Target, actin-related protein 2/3 complex subunit 5: MSWRKIDIDQYDEDAYTEDEILAEFEAGLSPEHVISSSQTRSVDVRNLLTKGDLNTALTRALEDPPYGRNLDTAKAESTKTVTEVLNLFRASDISQVVKSLSCDQQDILMKYLYAGLSKPELYNSSVLLTWHEKLTEVAGTGSIVRVMTDKRTVF
Starting binder, a nanobody of 121 residues: QVQLQESGGGLVQAGGSLRLSCAASGRTSGILIIGWFRQAPGTEREFVAAIMWRFEITYYADSVKGRFTISIDKAKNTVYLQMNSLKPEDTAVYYCAALAELPDGLHRMYWGQGTQVTVSS

In silico complex, binder last:
Amino acid sequence: MSWRKIDIDQYDEDAYTEDEILAEFEAGLSPEHVISSSQTRSVDVRNLLTKGDLNTALTRALEDPPYGRNLDTAKAESTKTVTEVLNLFRASDISQVVKSLSCDQQDILMKYLYAGLSKPELYNSSVLLTWHEKLTEVAGTGSIVRVMTDKRTVF
Amino acid sequence: QVQLQESGGGLVQAGGSLRLSCAASGRTSGILIIGWFRQAPGTEREFVAAIMWRFEITYYADSVKGRFTISIDKAKNTVYLQMNSLKPEDTAVYYCAALAELPDGLHRMYWGQGTQVTVSS
Repeated sequence: MSWRKIDIDQYDEDAYTEDEILAEFEAGLSPEHVISSSQTRSVDVRNLLTKGDLNTALTRALEDPPYGRNLDTAKAESTKTVTEVLNLFRASDISQVVKSLSCDQQDILMKYLYAGLSKPELYNSSVLLTWHEKLTEVAGTGSIVRVMTDKRTVF
Repeated sequence: QVQLQESGGGLVQAGGSLRLSCAASGRTSGILIIGWFRQAPGTEREFVAAIMWRFEITYYADSVKGRFTISIDKAKNTVYLQMNSLKPEDTAVYYCAALAELPDGLHRMYWGQGTQVTVSS
């Protein structure tokens, strides 16, 4: 599965329909497999956090995002995992951490930031807005546009 | 579903101003980000401006910074694009677009039908 942004041609709408994009992504994995993978990732992240390795915990948390429909449990588990890691960084370190991420990791992180910001009753919006500000400074408004237009979502 | 209806387009002389409106209806409670894209004939649709619905954080393309202002009236479910100091290069169809959460937890991009803005020399 290509993690490149597919939506460069989305305004030509005939390149892919929403259903075709989601079906292509979903065809390789069962919901049970995706849920199990998200749980394993959560355990791995917690172990890394216990060792104090915040940067590796973040990159592990961003792996294999649970795209697709009918994956609410996996998406919720993954968003919780990412936000728990984000809460542990010092604000002064965020810019350096974001610069260390690949472009693909930055796009995935932005998707999770919006996932968490859409649920302020569950996640600390002040922390997430700080990460959003720093990520936007590094990645530019192109990352916002990609989150808005990419049909593959973690939320 | 979210429905988006643009208004306020028209013909204006260079240096002039227009204000576009985008009225959102339907399941508007799930809107996360809403904003404007534009497309001139023979070009790709390009980002203009957006605003986070809840937090009112704004974003602008470099080509419009300082000239365009996006704002929101949440009570009317309406987003505005104030376009000042208009240039012939701003001529395009302007589309309202929103990223909104559905009841099933998925998010979807919704588009309006567009409103024409023409800036004459």

All structures and outcomes below were computed; none was measured, so every statement about binding is a prediction, not an experimental finding. Residues are numbered sequentially along each chain.

The modelled site lies mostly on target helices. Its center is greasy, with Y114, L117, L129, I144, V145, V147 and M148, and its rim carries charged and polar residues, including E18, R69, H132 and K151. In the starting binder, CDR1 placed I33 against target Y114 and M148. In CDR2, F55 packed on target L117, S125 and L129, while Y59 hydrogen-bonded to target Y114 and H132. In CDR3, L99 met target V147, M148 and F155, L106 lay on R69, and R108 formed a salt bridge with E18. The starting binder was the first reference; each design below was compared with the reference of its moment.

Design 1: F55→S, L106→N, H107→R

These changes touched CDR2 and CDR3 together, and predicted binding was weaker than the reference. F55 had packed on target L117, S125 and L129; S55 instead hydrogen-bonded to target E18 in a different pose. N106 lost the contact with target R69, while R107 exchanged packing on F155 for a salt bridge with E24. Serine is small and polar, so it probably could not replace the greasy surface of phenylalanine. The reference stayed as it was.

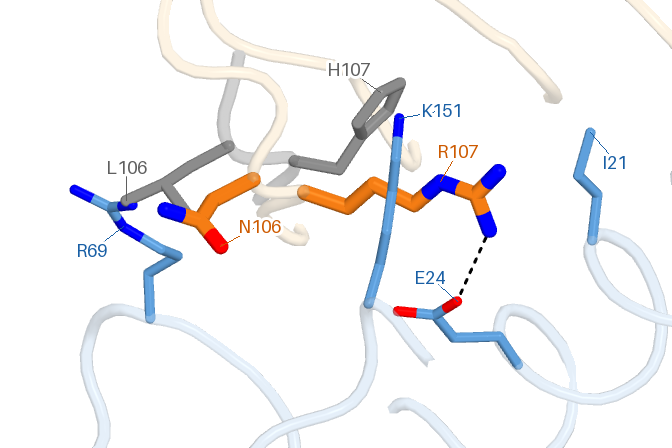
Close-up of H107→R and L106→N, with the old binder laid onto the new pose: old side chains gray, new ones orange, and target residues I21, E24, R69 and K151 blue. Dashes in these pictures mark polar contacts in a single prediction; the text counts only contacts that most of the models share.

Design 2: F55→L, D104→G, L106→Y

This design ranked far lower than the reference in silico. The model gave no dependable placement, so the new contacts cannot be read. At stake were F55's packing on target L117, S125 and L129, L106's packing on target R69, and a marginal approach of D104 to target D72. Leucine is greasy but lacks an aromatic ring, which may have mattered at 55, though the three changes cannot be separated. None was kept.

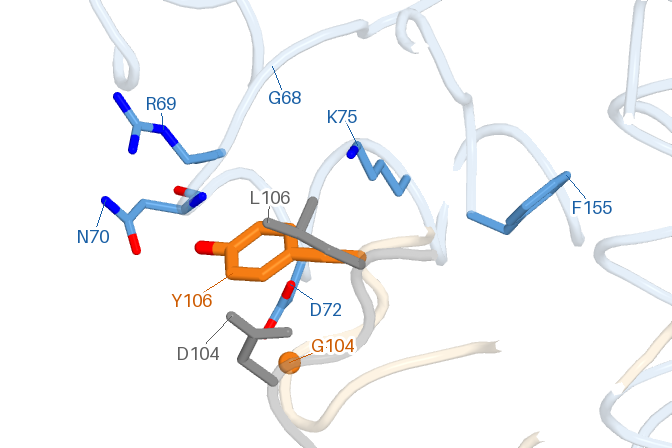
Close-up of L106→Y and D104→G, with the variant laid onto the earlier design's pose, near target G68, R69, N70, D72, K75 and F155.

Design 3: L32→D, I33→Q, L106→N

With two changes in CDR1 and one in CDR3, the design underperformed the reference in silico. Q33 still packed on target Y114 and M148 and added a hydrogen bond to Y114, and N106 still packed on R69. D32 made only marginal contact with F155, and the unchanged L99 lost its packing there. A likely cost was placing polar and charged groups in a largely greasy area. The reference was unchanged.

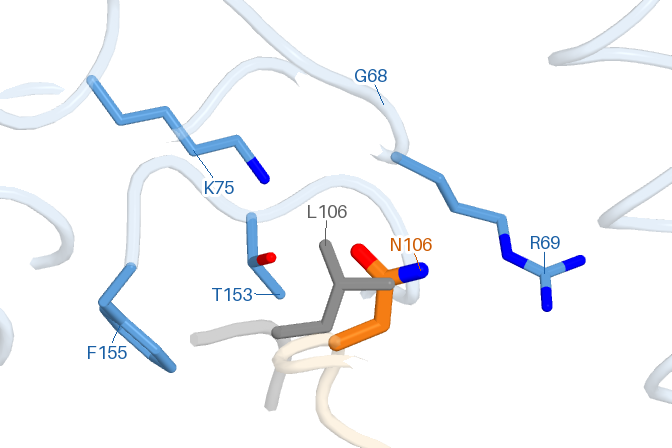
Close-up of L106→N near target G68, R69, K75, T153 and F155.

Design 4: I33→E, F55→L, L99→G

Predicted binding was again weaker than the reference. E33 kept M148 but lost Y114, L55 kept only L117 of the three target residues F55 had touched, and G99 held nothing steadily. R54 gained a salt bridge with target E121 and a hydrogen bond to the backbone of S118, but Y59 lost its hydrogen bond to Y114. The smaller greasy surface probably outweighed the new polar contacts. The changes were dropped.

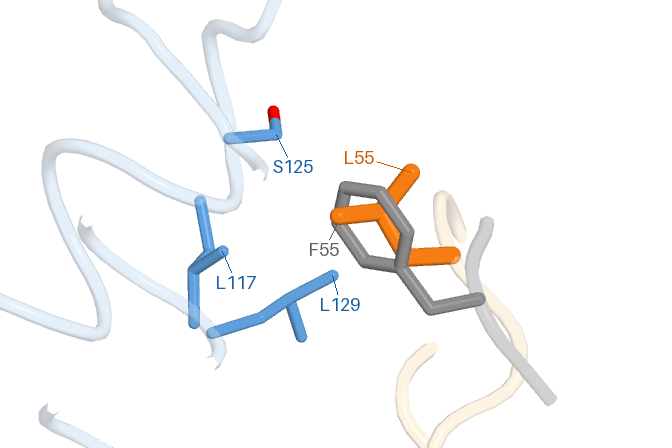
Close-up of F55→L near target L117, S125 and L129.

Design 5: R54→K, E101→P, H107→R

This design outperformed the reference in silico and replaced it, so K54, P101 and R107 were carried forward. The contacts do not explain the gain. K54 only grazed target P120, where R54 had packed; P101 had no steady partner, as E101 had only skirted K119; and R107 gave up H107's packing on F155. Which change helped is unknown.

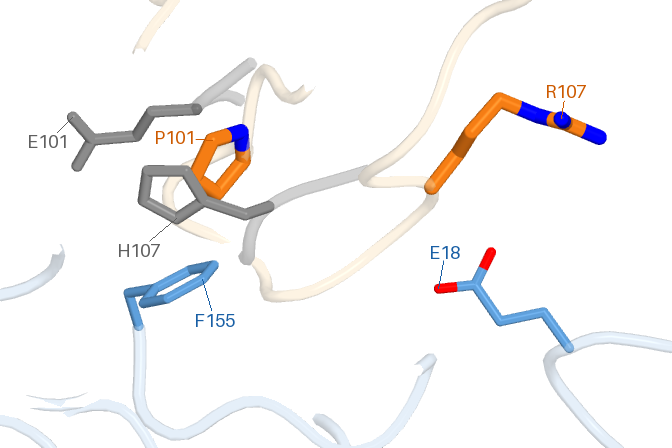
Close-up of H107→R and E101→P, with the old binder laid onto the new pose, near target E18 and F155.

Design 6: F55→H, P103→D, L106→A

Measured against the new reference, this design ranked far lower, and its predicted pose was too uncertain to interpret. The reference had F55 on target L117, S125 and L129 and L106 on R69, while P103 touched nothing steadily. Histidine is aromatic but more polar than phenylalanine, and alanine is much smaller than leucine, so a loss of greasy contact is plausible. The reference remained in place.

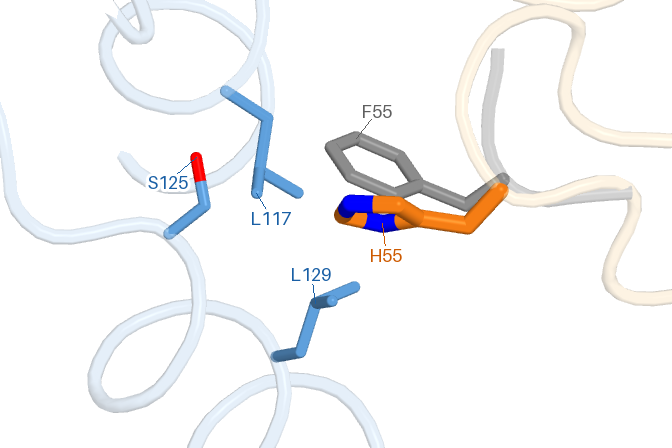
Close-up of F55→H, with the variant laid onto the earlier design's pose, near target L117, S125 and L129.

Design 7: F55→H, Y59→F

Both changes lay in CDR2, and predicted binding was much weaker than the reference, with no reliable pose. Y59 had hydrogen-bonded to target Y114 and H132 while packing on H132 and I144. Phenylalanine keeps the ring but has no hydroxyl, so those hydrogen bonds could not be rebuilt by its side chain. That may have contributed, but H55 changed at the same time. Neither change was kept.

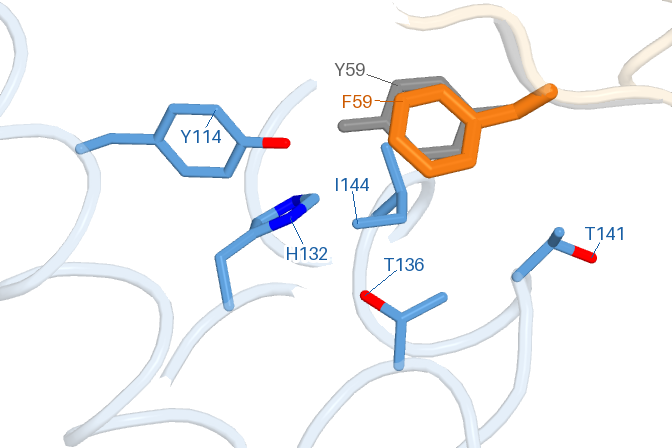
Close-up of Y59→F, with the variant laid onto the earlier design's pose, near target Y114, H132, T136, T141 and I144.

Design 8: Y59→K, P103→K

The design fell far below the reference in silico, and the model could not place it with confidence. Lysine at 59 is flexible and charged, with no ring to lie against target H132 and I144, a probable handicap. P103 had no steady target contact to lose, which draws attention to position 59 without proving its role. Y59 and P103 stayed in the reference.

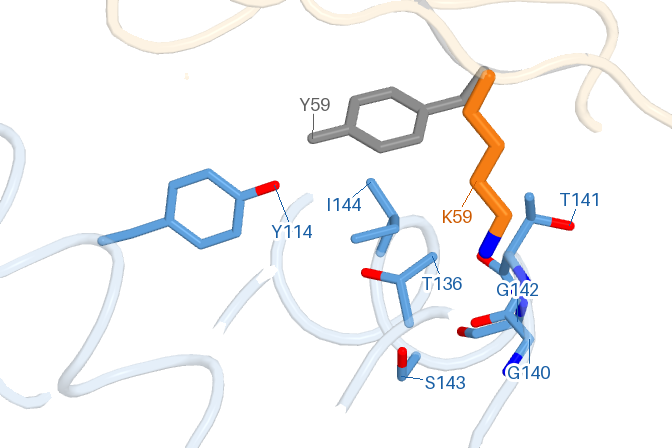
Close-up of Y59→K, with the variant laid onto the earlier design's pose, near target Y114, T136, G140, T141, G142, S143 and I144.

Design 9: P103→L, R108→K

This CDR3 pair ranked lower than the reference. R108 had formed a salt bridge with target E18; K108 packed on T153 instead. Position 103 had no steady contact before or after. Lysine kept the positive charge, so the loss of the ion pair itself, rather than of charge, is the likelier reason. The reference did not change.

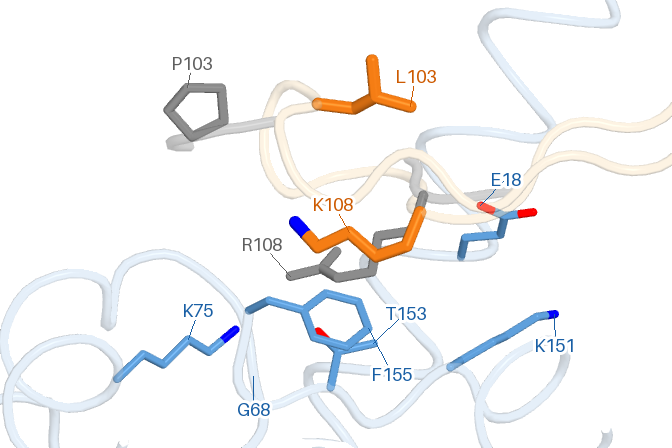
Close-up of R108→K and P103→L near target E18, G68, K75, K151, T153 and F155.

Design 10: I33→V, P101→A

Predicted binding was much weaker than the reference, although the visible contacts looked no poorer. V33 packed on target Y114 as well as M148, where I33 had held only M148, and A101 came marginally near F155. The pose shifted, but the contacts do not account for so large a drop. Both changes were set aside.

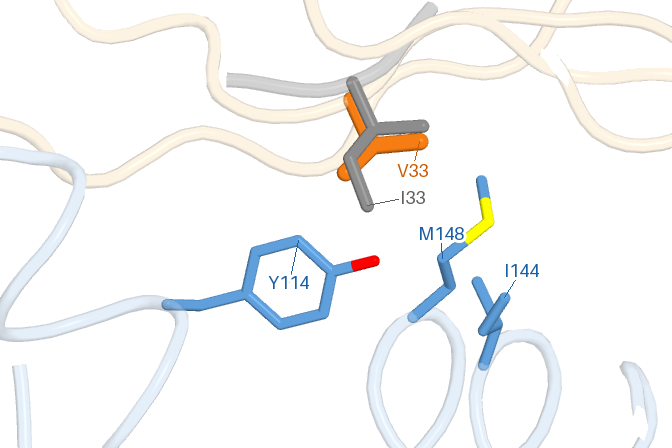
Close-up of I33→V near target Y114, I144 and M148.

Design 11: F55→L, D104→G

The design ranked far below the reference and had no trustworthy pose. This pair had appeared in design 2 with L106→Y; here it fell just as clearly without that change. Leucine offers no aromatic ring to target L117, S125 and L129, and glycine removes the negative charge that D104 held near N70 and D72. Either loss could have contributed. The reference was retained.

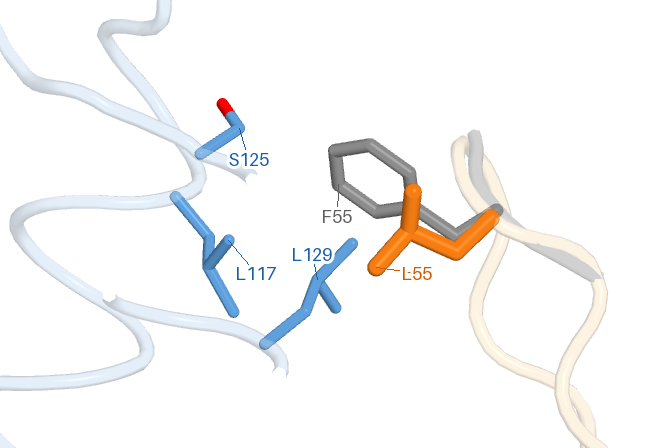
Close-up of F55→L, with the variant laid onto the earlier design's pose, near target L117, S125 and L129.

Design 12: I33→A, P101→Y, L106→Y

In silico, this combination greatly underperformed the reference, and its placement was unresolved. I33 had packed on target M148 and L106 on R69, while P101 had no steady contact. Alanine offers far less greasy surface than isoleucine, a plausible weakness, but two tyrosines arrived in CDR3 with it. All three changes were discarded.

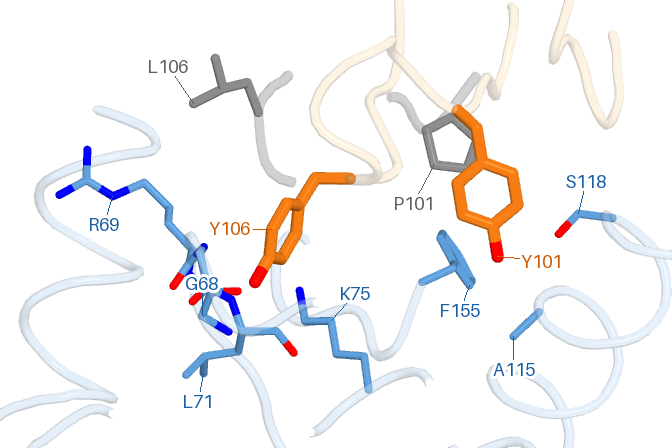
Close-up of L106→Y and P101→Y, with the variant laid onto the earlier design's pose, near target G68, R69, N70, L71, K75, A115, S118 and F155.

Design 13: A97→I, R108→F, M109→V

Predicted binding was far weaker than the reference. I97 gained packing on target M148, but V109 only brushed that residue, where M109 had packed. F108 packed on T153 and lost the salt bridge with E18, as an uncharged side chain must. That loss is a reasonable partial explanation, although the pose also shifted. The reference kept A97, R108 and M109.

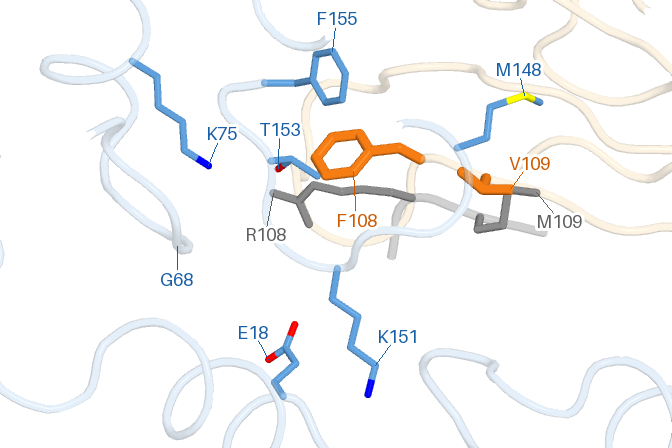
Close-up of R108→F and M109→V near target E18, G68, K75, M148, K151, T153 and F155.

Design 14: F55→Y, P101→F

This design ranked far lower than the reference despite a richer set of contacts. Y55 kept the packing on target L117, S125 and L129 and added hydrogen bonds to S125 and the backbone of L117. F101 packed on F155, where P101 had made no steady contact. The pose shifted, but nothing in the contacts explains the result. Neither change was carried forward.

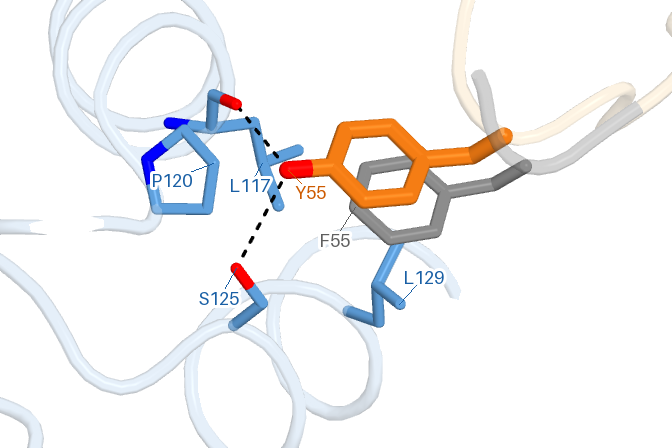
Close-up of F55→Y near target L117, P120, S125 and L129.

Design 15: F55→W, L99→Q

Predicted binding was far stronger than the reference, and W55 and Q99 were carried forward in a new one. W55 kept target L117, S125 and L129, added packing on P120, and hydrogen-bonded to the backbone of L117. Q99 exchanged L99's packing on F155 for packing on M148 and a hydrogen bond to its backbone. The pose shifted, and K54 now packed on S118. Tryptophan's larger aromatic surface probably helped, but the pair was not tested separately.

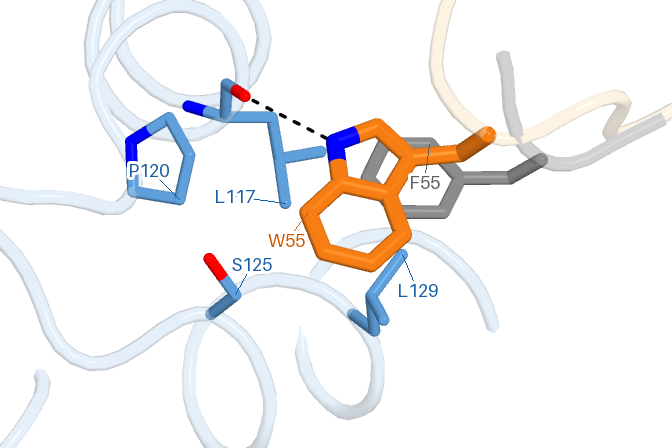
Close-up of F55→W near target L117, P120, S125 and L129.

Design 16: Y59→T, A97→Y, L106→S

Against this newer reference, the design ranked far lower, without a confident placement. Y59 had held target Y114, H132 and I144, and L106 had packed on L22, G68 and R69. Threonine and serine are much smaller than the residues they replaced, so lost packing is a likely factor; the bulky Y97 may also have interfered. The reference stood.

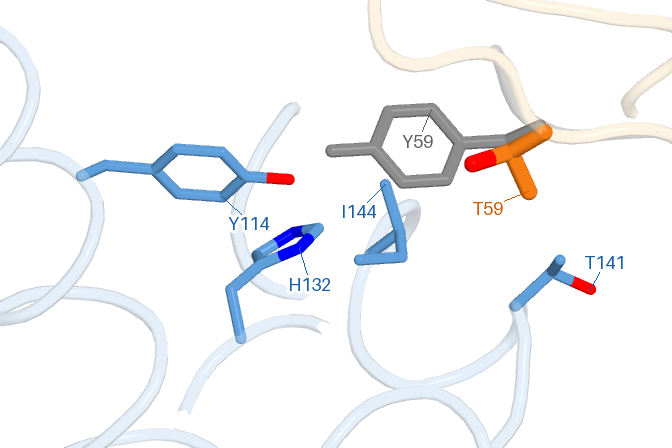
Close-up of Y59→T, with the variant laid onto the earlier design's pose, near target Y114, H132, T141 and I144.

Overall best

Design 15 was the best overall, with predicted binding far stronger than that of the starting binder. It carried R54→K, F55→W, L99→Q, E101→P and H107→R.

Best binder: QVQLQESGGGLVQAGGSLRLSCAASGRTSGILIIGWFRQAPGTEREFVAAIMWKWEITYYADSVKGRFTISIDKAKNTVYLQMNSLKPEDTAVYYCAAQAPLPDGLRRMYWGQGTQVTVSS

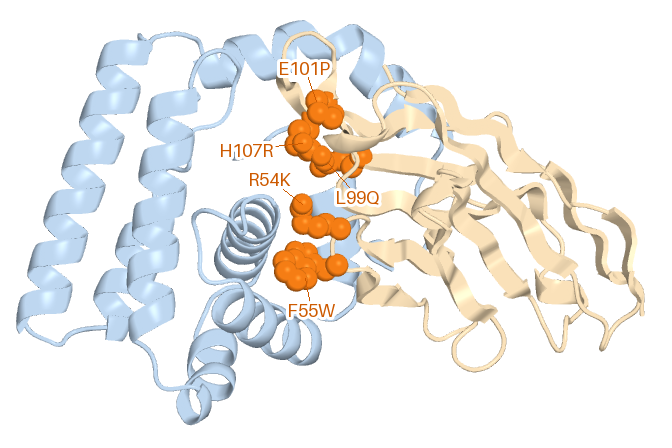
The whole final complex, with the target pale blue, the binder pale orange, and side chains that differ from the start shown as orange spheres.

What this target wants from a binder

The predictions favored a broad aromatic side chain at binder position 55, over target L117, P120, S125 and L129. Tryptophan appeared in the best design; serine, leucine, histidine and tyrosine all appeared in weaker ones. Tyrosine's failure shows that a ring and hydrogen bonds did not guarantee success.

Position 59 favored tyrosine, which combined packing on H132 and I144 with hydrogen bonds to Y114 and H132. Designs with phenylalanine, lysine or threonine there all fell far. At 33, isoleucine against M148 was the safest choice; glutamine, glutamate, valine and alanine all came with losses, valine's unexplained.

In CDR3, arginine at 108 suited target E18, and neither lysine nor phenylalanine kept that salt bridge. Leucine at 106 packed on L22, G68 and R69 in the final model, and asparagine, tyrosine, alanine and serine never accompanied a gain. D104 formed a salt bridge with R69 there, a reason to avoid glycine. Position 99 accepted glutamine, which reached the M148 backbone, whereas glycine left a gap in contact.

K54 and R107 also belonged to the best design, packing on S118 and P120, and on T153 and F155, respectively. Because every design combined changes, these preferences are guides rather than isolated effects.